# Mutating a minibinder against an Advenella CsbD-like protein

The target is a CsbD-like domain-containing protein from Advenella.

Target sequence: MNPDDTDARWEQLKGAVKERWGDLSDDDFTEIDGDAQRLCGILQEKYGRTRAEAEQEVDNFWTQHSLQ

Starting binder: SELEFAQEIVAELKALKEEFRKERAEGKKSEEELWKRFKKPVEKLLKKVENRPISEELREKLKSILEFSLKIMAPPNQ

Predicted complex (target, then binder):
């Protein structure tokens, strides 16, 4: 697989996601599997975010880490 | 410059997302109506990114941001 594949991108982001949202478990990462809406759902469940808050946080995270 | 272009794309996208979230919170339109309304402006940004003479690395980064935003804004049940 190329380093630029979607799977490779998700693997690169896992470390940053874990740093940003430290309460996520290994099972959470399996459920997310690179799906932004699943990450939003888990943020709503574990961090008490509204849907809008979760989406904003995920969007900001993605933008920040895509340009860097 | 490429940096100014990237900043303009990101700023315009941010404004669109903020408006989208405000209208969704008002609850006056269905998620599908909001999606249809906001999909076109984001797709125009994608065309700008495709057509601008910028590096391929920057182009892919901007496309990733725009496409991800479309995915987040889309109705969850499709």

All structures and changes in binding described here are computed predictions, not measurements.

## Around the target's Asp59

Round 1 puts leucine in place of both Arg21 and Ile72 in the binder. Arg21, on helix 1, lies against the target's Gln56 and forms a salt bridge with its Asp59, while Ile72, on helix 3, touches target Ala36, Glu55 and Asp59. Predicted binding is stronger, so this becomes the reference, the design that mutations are made on and compared with. Leu21 rests on target Ala52 and Leu72 on target Asp59, which also gains a hydrogen bond from binder Ser69. Better nonpolar packing may explain the gain, but neither leucine can be credited alone.

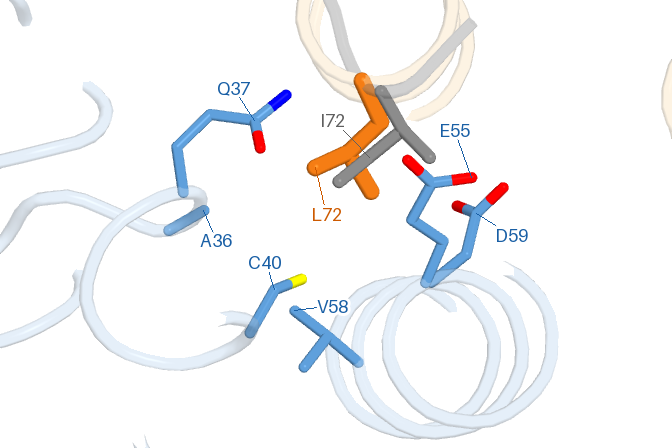
Leucine in place of Ile72 near target Ala36, Glu55 and Asp59, with the old side chain gray, the new one orange and target residues blue. The close-ups each come from a single predicted structure, whose polar contacts are dashed; the text follows the consensus of the predictions, so the two can differ.

Round 2 tries threonine in place of Ser69, the helix 3 residue hydrogen-bonded to target Asp59. The result is much weaker predicted binding. That bond survives, but binder Leu21 leaves target Ala52, and binder Phe68 and Lys71 lose target Thr6. In this background, the extra methyl group may shift how the helices sit.

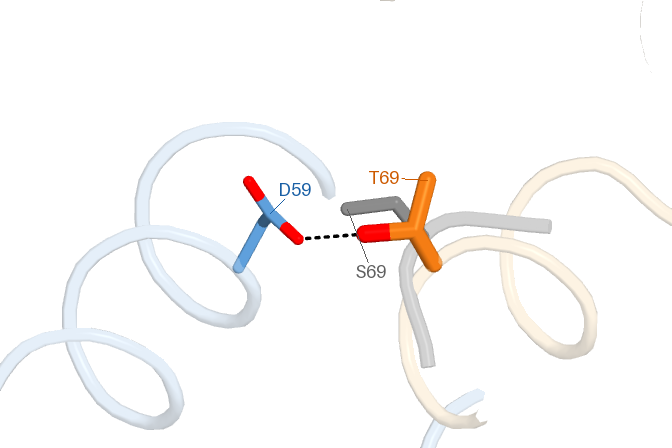
Threonine in place of Ser69, beside target Asp59.

## Helix 3 and the target's Trp62

Round 3 combines alanine in place of Glu18, a helix 1 residue with no lasting target contact, and serine in place of Phe68, which sits among target Thr6, Trp10, Ala36, Val58 and Trp62. Predicted binding weakens sharply, and the binder can no longer be placed reliably. A small polar serine probably cannot fill this largely hydrophobic patch, though the Glu18 mutation may contribute.

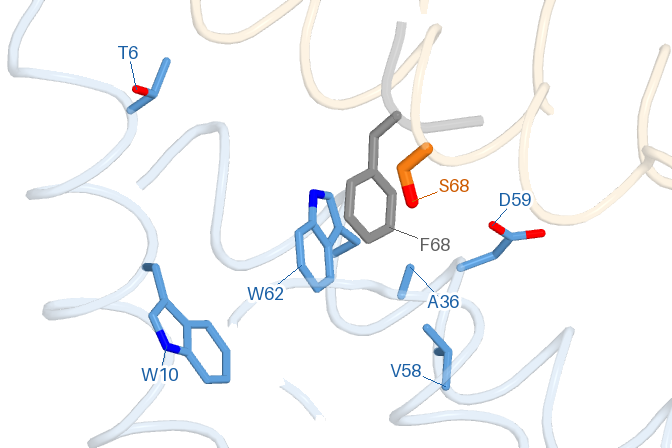
Serine in place of Phe68, with target Trp10, Ala36, Val58 and Trp62.

In round 4, alanine in place of Phe68, at the same patch, comes with aspartate in place of Ser64, which hydrogen-bonds to target Trp62. The pair is predicted to bind far more weakly, with no dependable bound arrangement. Removing the ring could leave a cavity, and a carboxylate beside tryptophan could be costly to pull out of water.

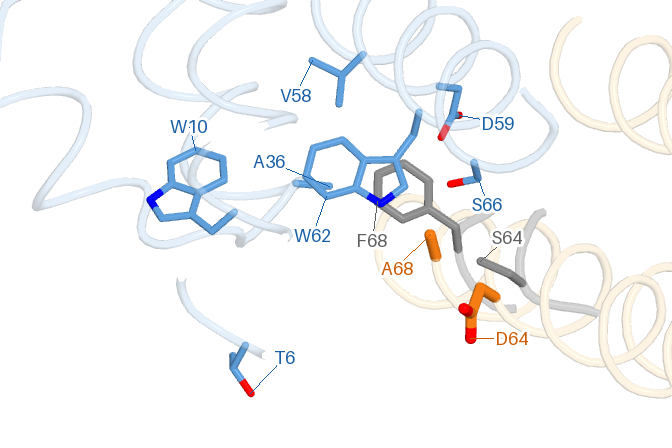
Alanine in place of Phe68 and aspartate in place of Ser64, near target Val58, Trp62 and Ser66.

Round 5 pairs aspartate in place of Ser64, the partner of target Trp62, with leucine in place of Ile65, which lies against target Thr63, Ser66 and Leu67. Predicted binding is far weaker and the binder's position uncertain, even with Phe68 present. The aspartate shared with round 4 is a natural suspect, but it is never tested alone.

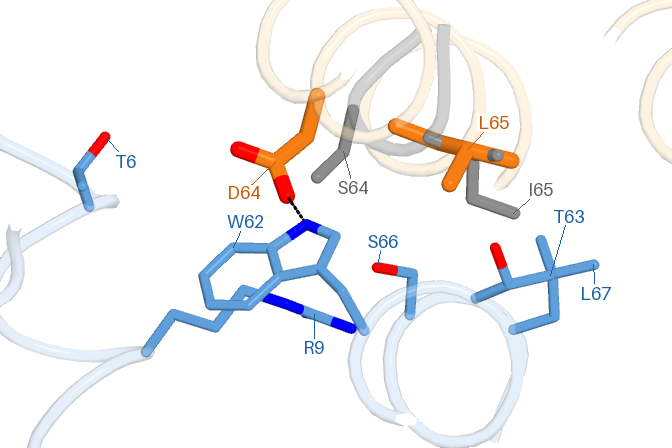
Aspartate in place of Ser64 and leucine in place of Ile65, near target Trp62, Thr63, Ser66 and Leu67.

## Charged side chains around the interface

Round 6 puts arginine in place of both Glu31 and Lys71. Glu31, on helix 2, forms a salt bridge with target Arg51, and Lys71, on helix 3, hydrogen-bonds to target Thr6. Much weaker predicted binding follows, without a trustworthy complex. Turning an attractive charge pair into a repulsive one is a plausible cause, although the bulkier side chain at 71 could also matter.

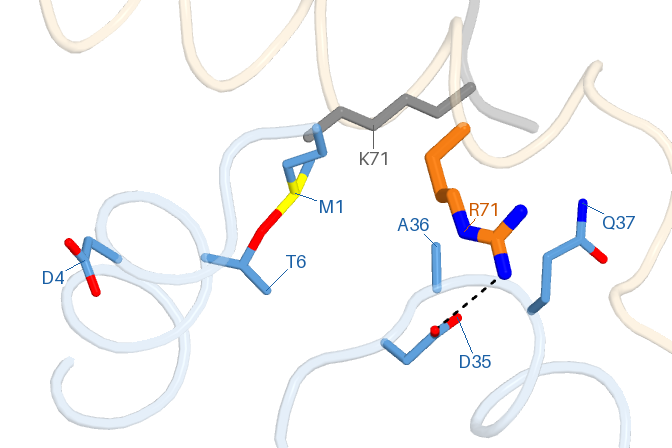
Arginine in place of Lys71, near target Asp4, Thr6, Asp35 and Gln37.

Round 7 introduces arginine in place of Lys17, which bridges from helix 1 to target Asp59, and isoleucine in place of Lys29, a loop residue without a regular target partner. Predicted binding strengthens, and both mutations join the reference. Arg17 keeps the salt bridge, packs against target Asp59 and adds a hydrogen bond to target Asn60, while binder Lys71 loses its bond to target Thr6. Ile29 still makes no lasting contact, so arginine's broad, hydrogen-bonding guanidinium group is the likelier explanation, though the two mutations are not separated.

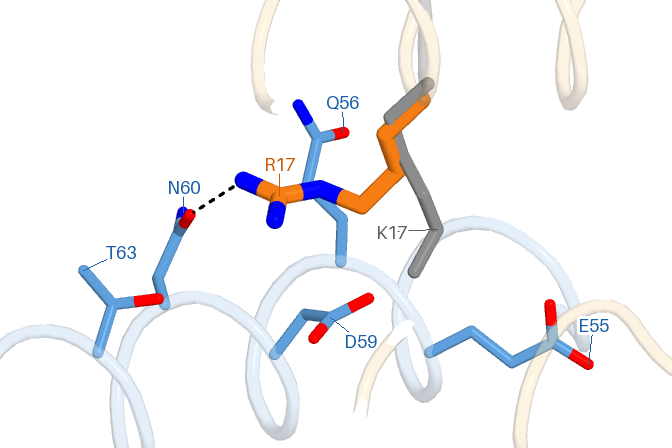
Arginine in place of Lys17, with target Gln56, Asp59 and Asn60.

## The surface from the target's Ala36 to Asp59

Round 8 tests methionine in place of Phe68, which in this reference touches target Ala36, Val58, Asp59 and Trp62. Predicted binding is essentially unchanged, and the reference keeps phenylalanine. Met68 reaches target Trp10, Ala36 and Trp62, suggesting that hydrophobic bulk matters more here than aromaticity.

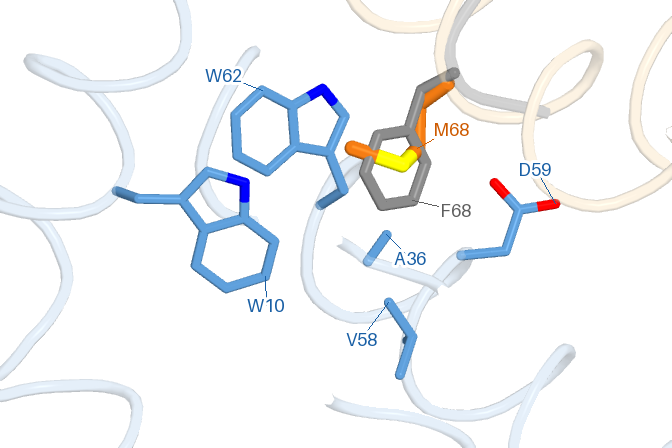
Methionine in place of Phe68, among target Trp10, Ala36, Val58 and Trp62.

Round 9 puts asparagine in place of Phe68 on that patch and phenylalanine in place of Leu72. The leucine lies against target Gln37 and Asp59 and makes a backbone hydrogen bond with the former. Binding is predicted to be far weaker, and no reliable placement emerges. A polar amide in a hydrophobic site, crowding by the new ring, or both could be responsible.

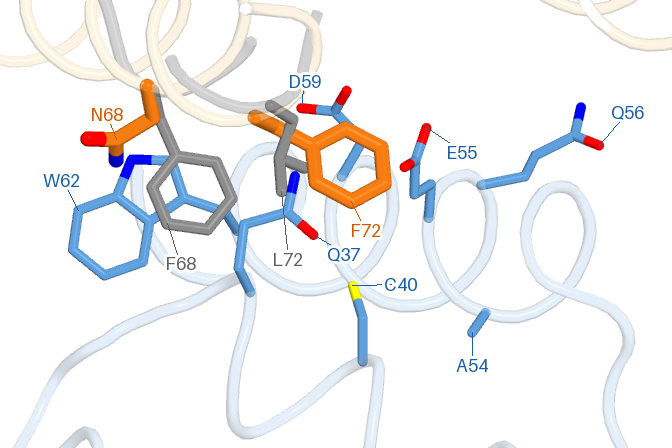
Phenylalanine in place of Leu72 and asparagine in place of Phe68, overlaid on the reference pose near target Gln37, Asp59 and Trp62.

Round 10 has alanine in place of Arg17, the partner of target Asp59 and Asn60, and valine in place of Glu33, which has no persistent target contact. Predicted binding drops steeply, leaving the complex poorly defined. Alanine cannot supply the salt bridge, and valine, a poor helix former, may also unsettle helix 2.

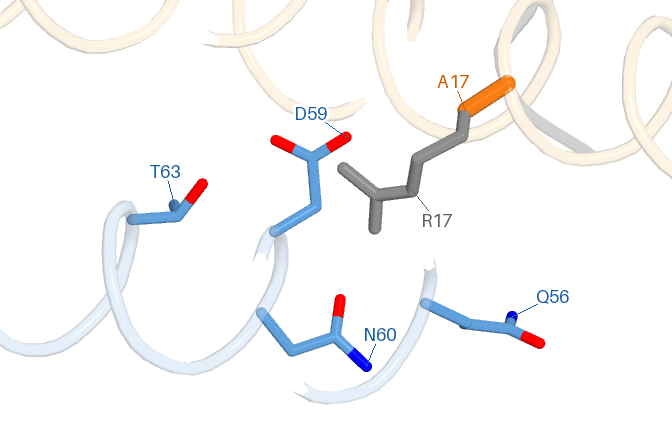
Alanine in place of Arg17, overlaid on the reference pose near target Asp59 and Asn60.

Round 11 brings leucine in place of Glu18, which only grazes target Gln56, and tryptophan in place of Leu72, next to target Gln37 and Asp59. This variant has much weaker predicted binding and no settled position on the target. As in round 9, a ring may be too large for the space at 72.

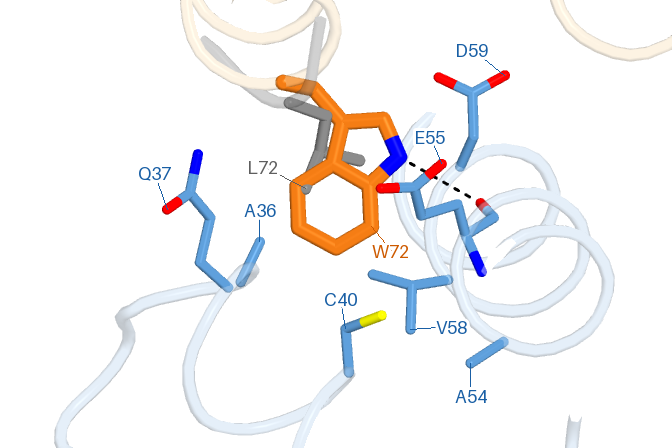
Tryptophan in place of Leu72, near target Gln37, Cys40, Glu55 and Val58.

Round 12 tries threonine in place of Ser69, still hydrogen-bonded to target Asp59, on the current reference. Predicted binding is stronger, and Thr69 is carried forward. It keeps the bond and also packs against the aspartate, while binder Arg17 gains contact with target Gln56 and binder Met73 with target Glu55.

The same mutation is strongly disfavored in round 2, and the backgrounds differ only at binder positions 17 and 29. Perhaps Arg17, which shares target Asp59 with Thr69, sets up a geometry with room for the methyl group. The contacts alone do not settle the reason.

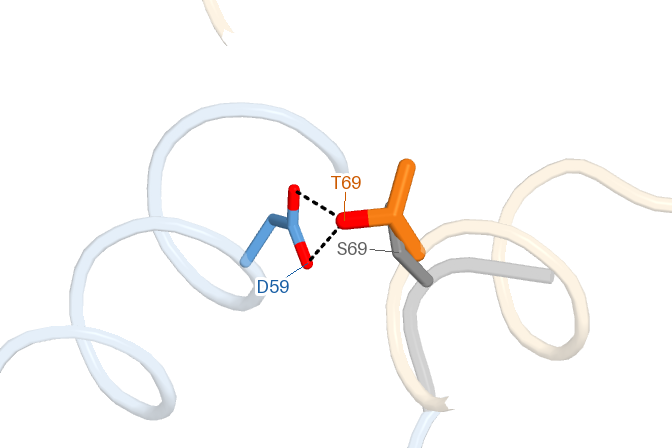
Threonine in place of Ser69, beside target Asp59.

Round 13 sets asparagine in place of Arg17, which contacts target Gln56, Asp59 and Asn60, and tyrosine in place of Leu72, now nestled among target Ala36, Gln37, Glu55, Val58 and Asp59. The prediction is for far weaker binding, with a structure too uncertain to read contacts from. Asparagine is short and uncharged and tyrosine is bulky, so either a lost salt bridge or crowding could explain it.

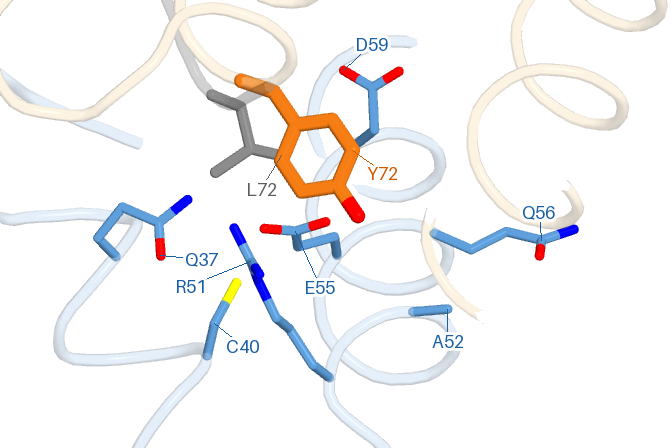
Tyrosine in place of Leu72, overlaid on the reference pose near target Gln37, Glu55 and Asp59.

## Along the target helix from Ala52 to Ser66

Round 14 uses methionine in place of Arg17, at target Gln56, Asp59 and Asn60, and arginine in place of Leu21, which rests on target Ala52. Predicted binding comes out much weaker. Met17 holds no consistent contact, while Arg21 lies along target Ala52, Glu55 and Gln56 and forms a salt bridge with the glutamate. That new charge pair apparently does not replace what Arg17 provides.

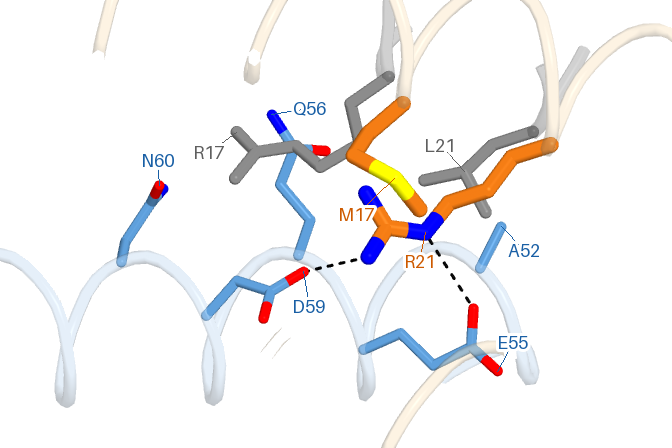
Arginine in place of Leu21 and methionine in place of Arg17, with target Ala52, Glu55, Asp59 and Asn60.

Round 15 puts tyrosine in place of Ser64, whose hydrogen bonding to target Trp62 includes a backbone bond. This mutation alone greatly weakens predicted binding. Tyr64 touches target Arg9, Trp62 and Ser66 and still hydrogen-bonds to the tryptophan, but the backbone bond is gone. A small residue may allow a close approach that is worth more than the added packing.

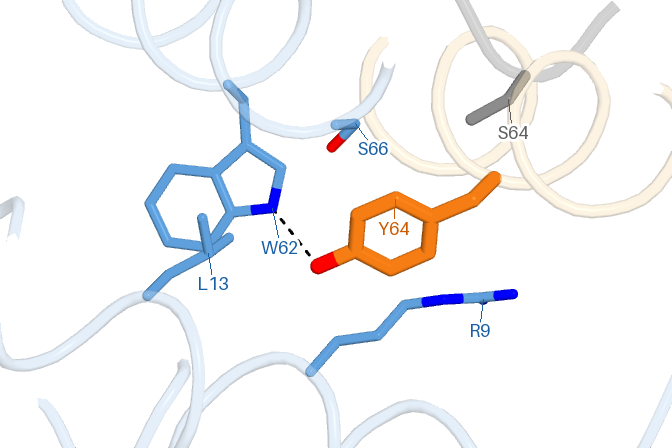
Tyrosine in place of Ser64, near target Arg9, Trp62 and Ser66.

Round 16 combines arginine in place of Leu21, at target Ala52, with tyrosine in place of Met73, which lies on target Glu55 and Asp59. Predicted binding is weaker, so the reference stands. Arg21 forms a salt bridge with target Asp59, and Tyr73 hydrogen-bonds to it too. Meanwhile binder Arg17 loses target Gln56 and Asn60, and binder Glu31 loses its bridge to target Arg51. The new side chains may be competing for an aspartate that already has partners.

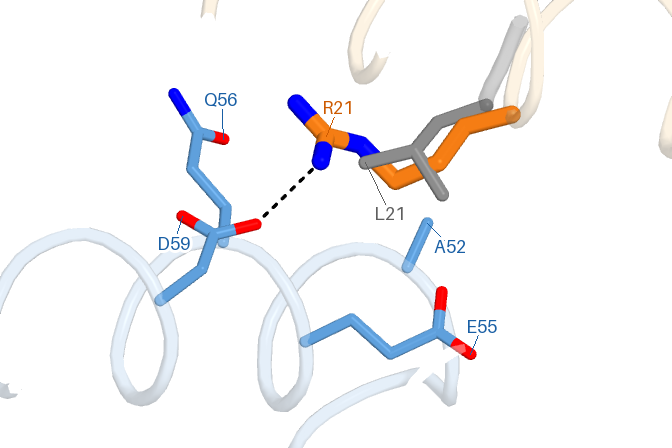
Arginine in place of Leu21, with target Ala52, Glu55, Gln56 and Asp59.

## The whole interface

The best design is the round 12 reference, predicted to bind far more strongly than the starting binder. Its new residues are Arg17, Leu21, Ile29, Thr69 and Leu72.

Final binder: SELEFAQEIVAELKALREEFLKERAEGKISEEELWKRFKKPVEKLLKKVENRPISEELREKLKSILEFTLKLMAPPNQ

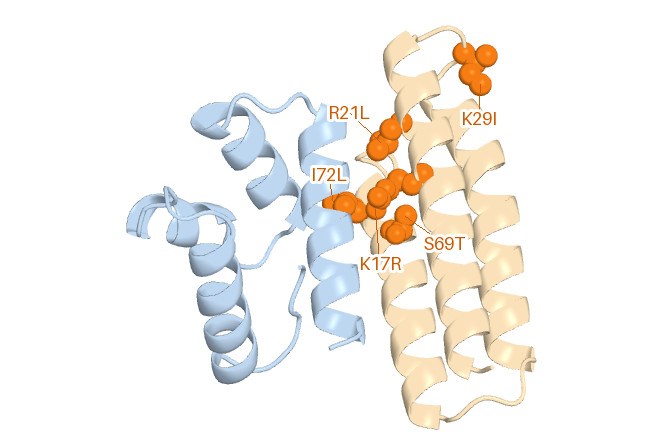
The final complex, with the target pale blue, the binder pale orange and side chains that differ from the start as orange spheres.

The predictions favor a binder that lays helix 3 across the target's Ala36, Val58 and Trp62. That calls for a large hydrophobic residue at binder position 68, either phenylalanine or methionine, with leucine at 72 and a small serine at 64. The target's Asp59 is best met by binder Arg17 and Thr69, though threonine is favored only in the background carrying Arg17 and Ile29. At the edges, the favored design keeps binder Leu21 on target Ala52, Ile65 on target Thr63 and Leu67, and Glu31 paired with target Arg51.

The predictions argue against tyrosine at binder position 64. On the less direct evidence of paired mutations, they also disfavor aspartate at 64, small or polar residues at 68, aromatic rings at 72, a neutral residue at 17, a positive charge at 31, and extra side chains crowding the target's Asp59.